# Nanobody variants against a bacterial four helix bundle protein

Target, a bacterial four helix bundle protein: MKEVRFRFKNFKVYQDAKKFCKFCRGIVKEYIEPIDKDLASQIKRALHSLVLNIAEGAADNSDVEFARFLGISIRSVYETVAGFDLAVLYELISDEINEKIEADAHELVKQLSAFRNSLKSD

Starting nanobody, numbered sequentially along the chain: DVQLVESGGGLVQPGGSLRLSCVASGFTFSSYSMGWVRQAPGKGLEWVSEIFPGGLAQYADSVKGRFAISRDNAKNTLYLQMNRLKPEDTAVYYCARGEEGGFLMGYAGQGTQVTVSS

Predicted complex (target, then binder):
């Protein structure tokens, strides 16, 4: 019997998390990394954690554990937002760039939360 | 003991519609993700759509906007409404239950043939 390969790649939340990660990494590369490599590294780690934890949860044998990994992804979005908030404070990115990041982040958190709730966790 | 019985396939012209059904037994239907996978002639299995216990639906890009998955937990029945059908949708469609741990494998019905041809 042939297996359906890696169905999580088709989940809307996974696709949107990748788009968010790509967009934010572009901002990090252009505006943050040339000046503050430590902050850039922290934001990139948070962005990767967001995406990779969705995939790891999808492979899990338990809806409870899947929900837990989605929780880690949500926290990684918050860490990303805080990292860009510091970038605004350090005058590395504009308020206008940060507003788009926060708007996209907000929508992604809503998607992650809805997915987590759909697993019928207590 | 798990049984999944698909129905609703048939021959339709391009642009037509079909509604597939899958009646499930032998497990607590409402507790599982349920989904549709398809196999076109000479091709591997393709994940089409999945609906989670809480009702969240996910779709392959190739069917998004044309197909709608739903479930009726009271009737232990999974549905796939297929609209604006294309020749490339021609396949055997299988109802599948999600395994804990991520794959729609291990429990699938016999399939129902969908043929889209002018």
């Amino acid at each position: 019997m042939k297996e359906v390969r890696f169905r999580f790649k088709n989940f809307k939340v996974y696709q949107d998390a990748k788009k968010f990660c790509k967009f934010c990494r572009g901002i990090v590369k252009e505006y943050i990394e040339p000046i503050d490599k430590d902050l850039a590294s922290q934001i990139k780690r948070a962005l990767h954690s967001l995406v990779l934890n969705i995939a790891e949860g999808a492979a899990d044998n338990s809806d409870v554990e899947f929900a837990r990994f989605l929780g880690i992804s949500i926290r990684s979005v918050y860490e990303t937002v805080a990292g860009f908030d510091l970038a605004v404070l350090y005058e590395l990115i504009s308020d206008e760039i940060n507003e788009k990041i926060e708007a996209d982040a907000h929508e992604l958190v809503k998607q992650l939360s809805a997915f987590r709730n759909s697993l019928k966790s207590d | 003991d798990v049984q999944l019985v698909e129905s609703g396939g048939g021959l339709v012209q391009p642009g037509g519609s079909l509604r597939l059904s899958c009646v499930a037994s032998g497990f607590t239907f409402s507790s599982y993700s349920m989904g549709w996978v398809r196999q076109a002639p000479g091709k591997g299995l393709e994940w089409v759509s999945e609906i989670f216990p809480g009702g969240l639906a996910q779709y392959a890009d190739s069917v998004k906007g044309r197909f709608a998955i739903s479930r009726d937990n009271a009737k232990n029945t999974l549905y796939l409404q297929m609209n604006r059908l294309k020749p490339e949708d021609t396949a055997v469609y299988y109802c599948a239950r999600g395994e804990e741990g991520g794959f729609l494998m291990g429990y699938a019905g016999q399939g129902t043939q969908v043929t889209v041809s002018s």

All structures and binding outcomes are computed rather than measured.

## The target's C-terminal helix

The first design, F52Y + L56V, alters binder Phe52, which rests against target Phe11, Phe115 and Leu119, and binder Leu56, which contacts target Phe115 and Ser118. Predicted recognition of the target is poorer than in the starting nanobody, which remains the working design. No reliable binding geometry emerges. Either the added hydroxyl or the shorter side chain could disturb this largely hydrophobic patch.

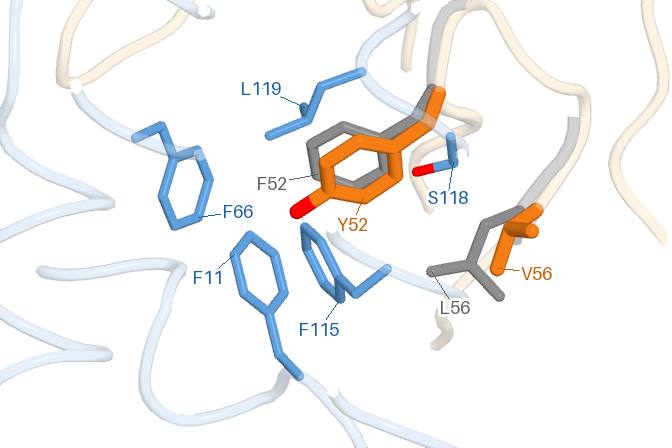
F52Y + L56V overlaid on the earlier pose, with old side chains gray, new ones orange and target residues, including Phe11, Phe115 and Leu119, blue. Each close-up shows one of several predicted models, with close polar atoms joined by dashes; the text counts only contacts that most of the models share.

L56T changes only the leucine lying against target Phe115 and Ser118. This binder is predicted to engage less tightly than the working design. Its placement is uncertain, but a short, polar threonine probably covers the aromatic ring less well.

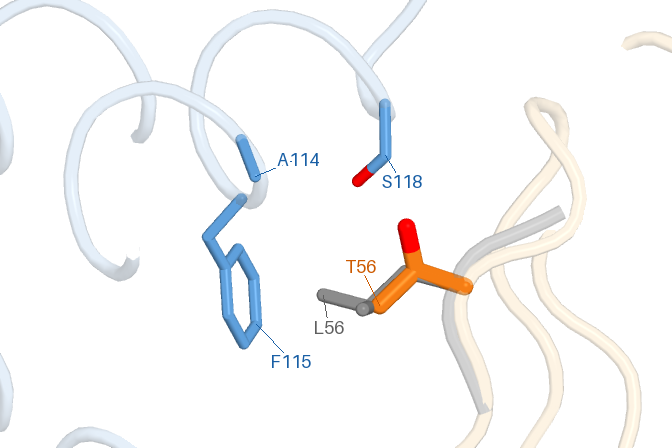
L56T overlaid on the earlier pose, beside target Ala114, Phe115 and Ser118.

## CDR3 and the target's N-terminal strand

E100G + M105F changes two residues in the binder's CDR3 loop: Glu100, touching target Asn61, and Met105, touching target Met1 and Lys2. The prediction is improved binding, and this becomes the working design. The Gly100 backbone hydrogen-bonds to target Arg7, while Phe105 pairs backbones with target Lys2 and contacts both it and Glu3. Binder Leu104 gains contact with target Glu3, although binder Leu45 and Trp47 lose contacts with the strand. The loop may pair better with this strand, but neither substitution can be credited alone.

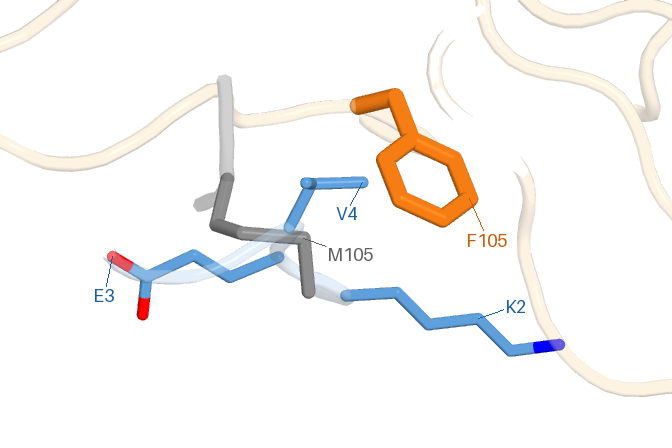
M105F beside target Lys2, Glu3 and Val4, with the old binder overlaid on the new pose.

G100I replaces the glycine whose backbone bonds to target Arg7. Its computed binding is judged far worse than that of the working design. No dependable pose results; a hydrophobic, β-branched side chain may be ill suited to the polar target surface around Asp60 to Asp63.

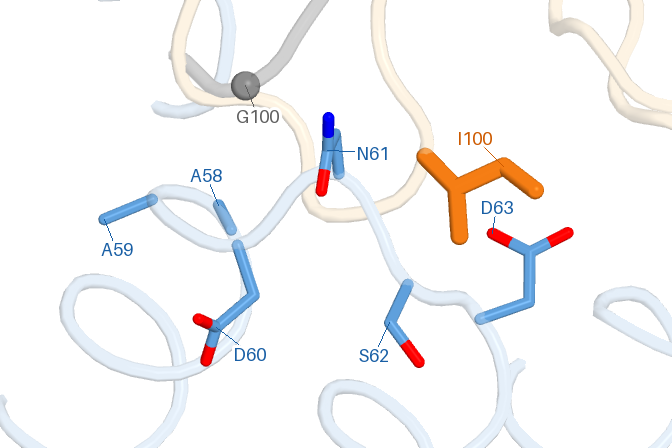
G100I overlaid on the earlier pose, beside target Ala58 through Asp63.

G106T adds a side chain where the binder has no consistent target contact. This form is predicted to grip more tightly and is carried forward. Thr106 contacts target Met1, and binder Gly101 gains a backbone hydrogen bond with target Asp60. Threonine favors extended conformations, so it may also steady the loop alongside the target strand.

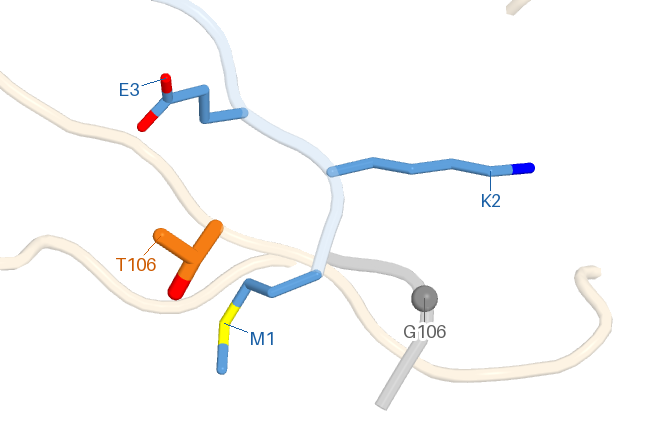
G106T beside target Met1, Lys2 and Glu3, with the old binder overlaid on the new pose.

G101S replaces a glycine whose backbone bonds to target Arg7 and Asp60. With this substitution, we expect looser binding. Ser101 keeps the Arg7 bond, hydrogen-bonds to target Asp60, Ser62 and Asp63, and touches target Phe66. These contacts do not explain the decline; the loop may need glycine's conformational freedom.

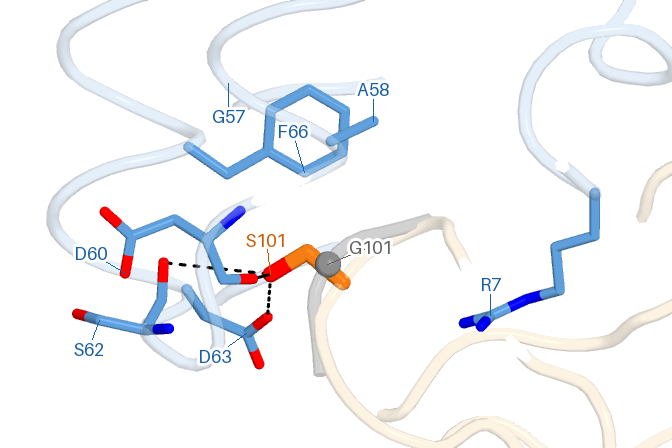
G101S with target Arg7, Asp60, Ser62, Asp63 and Phe66.

F105E replaces a phenylalanine that now pairs backbones with target Val4 and lies against target Arg7. Modelled recognition is poorer than in the working design. Glu105 instead touches target Met1 and sits near the like charge of target Glu3. Binder Gln39 and Leu45 gain contacts, but binder residues 101 to 103 lose backbone bonds, suggesting that repulsion and the missing ring displace the loop.

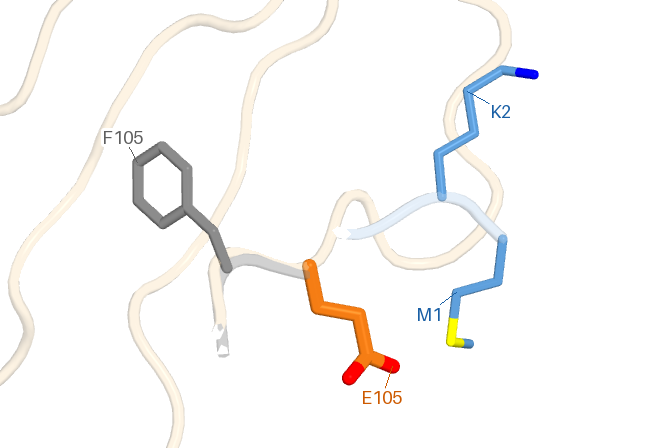
F105E beside target Met1 and Lys2, with the old binder overlaid on the new pose.

## CDR2 and CDR3 loop contacts

G54P alters a CDR2 glycine that shares a backbone hydrogen bond with target Ser118. The binder is expected to engage less tightly than the working design. Pro54 contacts target Ser118 and Ser121, but the bond disappears, along with some packing by binder Phe52 and Pro53. Proline's rigid ring and missing amide hydrogen probably suit this turn poorly.

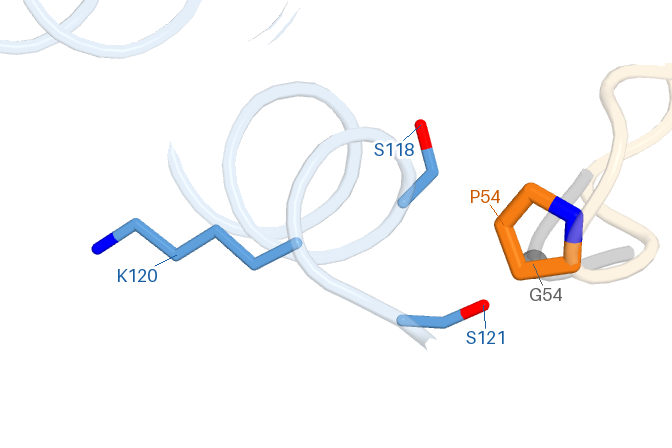
G54P with target Ser118, Lys120 and Ser121.

G101D introduces a charge at the glycine bonded to target Arg7 and Asp60. The calculation gives severely impaired binding. The variant cannot be placed reliably; crowding and repulsion from target Asp60 and Asp63 are plausible causes.

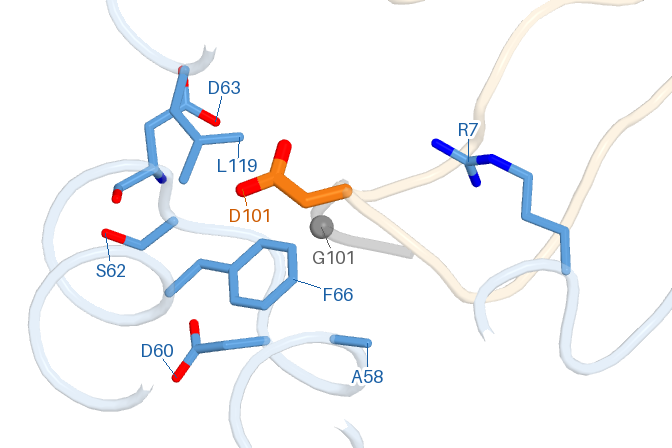
G101D with target Arg7, Asp60, Asp63 and Phe66.

P53N replaces the binder proline resting on target Ser121. Against the working design, its predicted binding is judged worse. Asn53 only grazes target Asp63, Ser118 and Ser121, although binder Ser33 gains a hydrogen bond to target Arg7. Proline likely supplies both packing and a preformed turn.

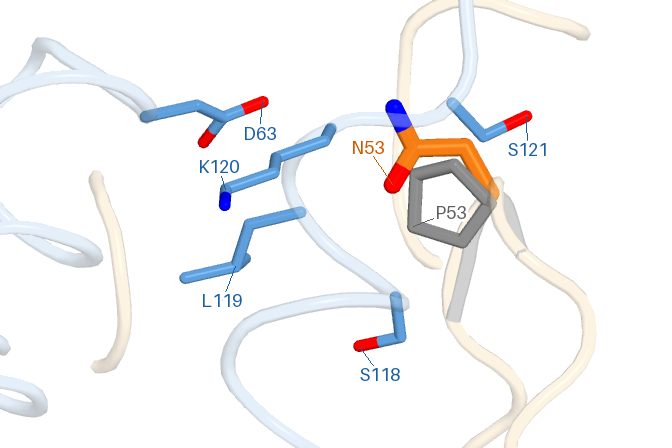
P53N with target Asp63, Ser118 and Ser121.

L104T shortens a residue that contacts target Glu3 and Arg5 and bonds through its backbone to target Arg7. This form is modelled to grip less tightly. Thr104 retains the Glu3 and Arg7 interactions, but neither it nor binder Phe103 now lies against Arg5. Leucine's reach probably helps cover the aliphatic stem of that arginine.

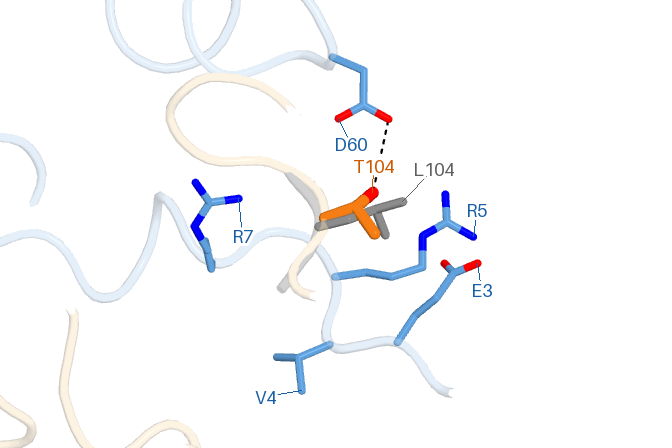
L104T with target Glu3, Arg5 and Arg7.

G102D + Y107D replaces Gly102, whose backbone pairs with target Arg7, Phe8 and Ala58, and Tyr107, which pairs with target Lys2 and contacts both it and Glu3. If we introduce both, we expect looser binding. Asp102 bonds to target Phe6 and Arg7 but approaches the negative Glu3, while Asp107 merely brushes target Met1. Binder Gly101 loses its bonds, and new contacts appear elsewhere. The strand pairing seems disrupted, though the two substitutions' effects cannot be separated.

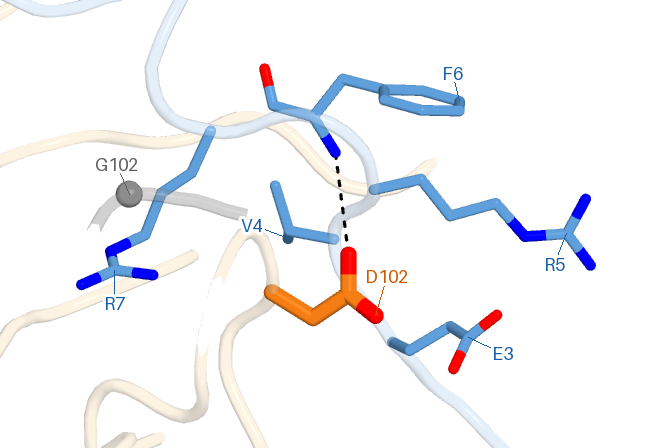
G102D beside target Glu3 through Arg7, with the old binder overlaid on the new pose.

G98Q enlarges a binder residue that has only marginal contact with target Arg7. Predicted recognition is far poorer than in the working design. No trustworthy pose is available to explain this; the base of CDR3 may lack room for a side chain this large.

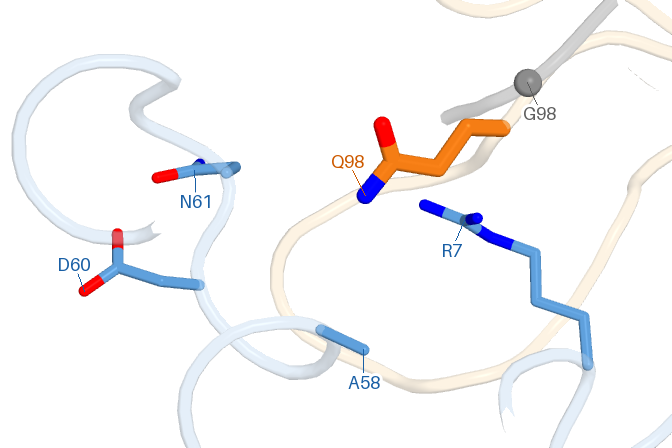
G98Q with target Arg7, Ala58, Asp60 and Asn61.

G100E restores the starting glutamate in place of the glycine bonded to target Arg7. This binder is predicted to engage far more tightly and becomes the working design. Glu100 lies against target Ser62 and Asp63 and hydrogen-bonds to the Asp63 backbone, despite their like charges. Binder Gly101 gains a bond to target Asp63, and binder Gly54 one to target Lys120. A flexible, polar side chain apparently fits where isoleucine does not, which also suggests that M105F drove the earlier paired gain.

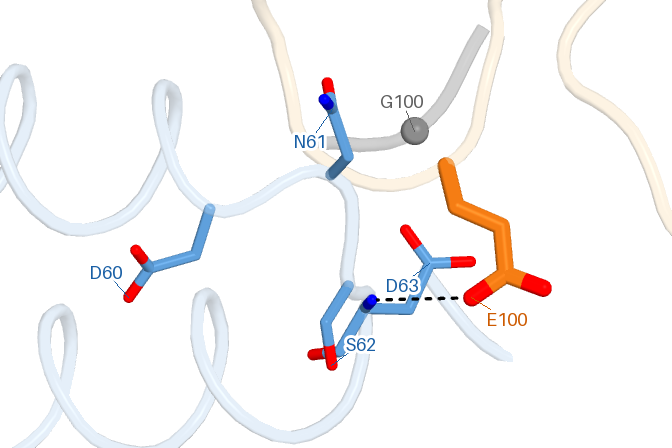
G100E with target Asp60, Asn61, Ser62 and Asp63.

P53L replaces a proline that now contacts target Leu119, Lys120 and Ser121. The computed result is strongly impaired binding. Leu53 scarcely reaches target Asp63 and Ser118, and binder Gly54 loses its bond to target Lys120. Since asparagine also falls short, proline's shape probably matters more than hydrophobicity.

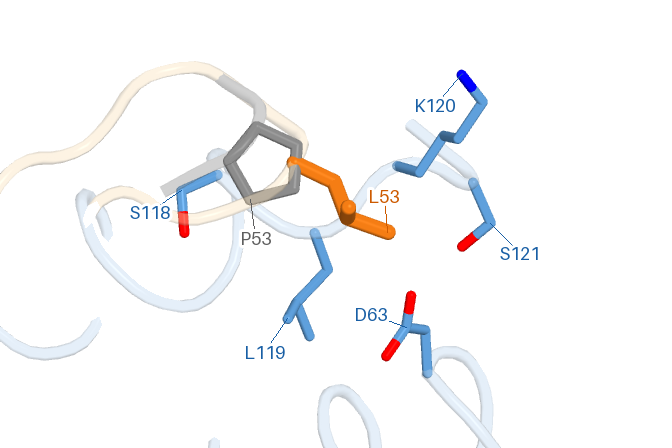
P53L with target Asp63 and Ser118 through Ser121.

G54I replaces the glycine now pairing backbones with target Ser118 and Lys120. Its modelled binding is judged far worse than that of the working design. Ile54 touches Ser118 but makes neither bond, and binder Pro53 loses contact with target Leu119 and Ser121. As with proline, a more restricted backbone likely distorts the turn.

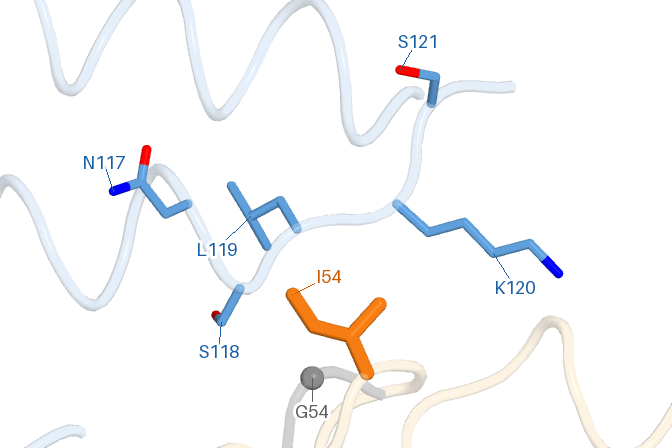
G54I with target Asn117 through Ser121.

G101A adds a methyl group to the glycine now bonded to target Arg7 and Asp63. This form is predicted to grip far less tightly. Ala101 keeps the Arg7 bond, touches target Ala58 and Phe66, and bonds to target Asp60 instead of Asp63. Binder Phe52 and Pro53 lose packing, so even a small side chain here may shift the binder away from the target's C-terminal end.

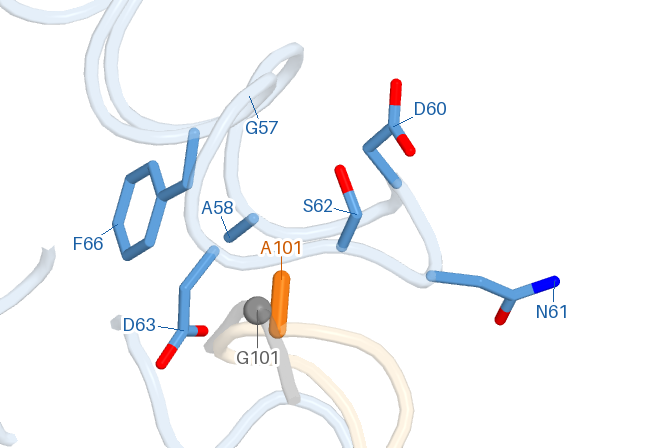
G101A with target Ala58, Asp60, Asp63 and Phe66.

F103Y adds a hydroxyl to a residue that contacts target Arg5 and Phe6 and pairs backbones with target Phe6, Arg7 and Ala58. Here we expect roughly steady binding, and the working design stays unchanged. Tyr103 preserves all these interactions, and binder Ala108 gains contact with target Met1. The hydroxyl appears to be tolerated without adding much.

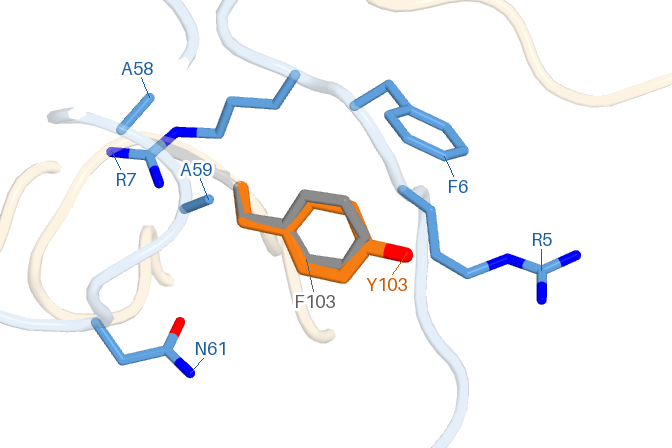
F103Y with target Arg5, Phe6, Arg7 and Ala58.

## The whole interface

The best design overall differs from the start by M105F + G106T, with position 100 back to glutamate. Its complex is modelled with confidence, and its predicted binding is far better than that of the starting nanobody.

Its sequence is: DVQLVESGGGLVQPGGSLRLSCVASGFTFSSYSMGWVRQAPGKGLEWVSEIFPGGLAQYADSVKGRFAISRDNAKNTLYLQMNRLKPEDTAVYYCARGEEGGFLFTYAGQGTQVTVSS

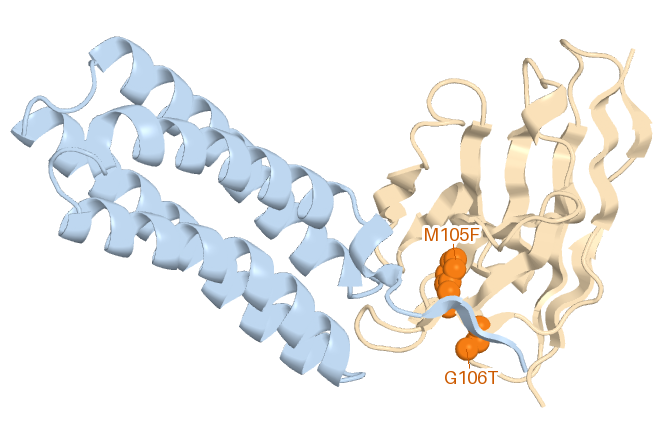
The whole final complex, with the target pale blue, the binder pale orange and side chains differing from the start as orange spheres.

The predictions favor a CDR3 that pairs its backbone with the target's N-terminal strand and surrounds target Arg7, which also forms a salt bridge with binder Glu50. On the binder, they favor phenylalanine or tyrosine at 103, leucine at 104, phenylalanine at 105 and threonine at 106, with Tyr107 continuing the pairing. Glutamate is preferred at 100, where it reaches the backbone of target Asp63. In CDR2, Pro53 and Gly54 fit the target's C-terminal end, while the hydrophobic Phe52 and Leu56 cover target Phe115.

The predictions disfavor replacing binder glycines 54, 98 and 101, even when the new side chain adds contacts. They also disfavor removing Pro53, shortening Leu56 or Leu104 to threonine, and placing isoleucine at 100. Acidic residues near target Glu3 look unfavorable too, although the evidence for binder positions 102 and 107, as for 52, comes only from paired substitutions.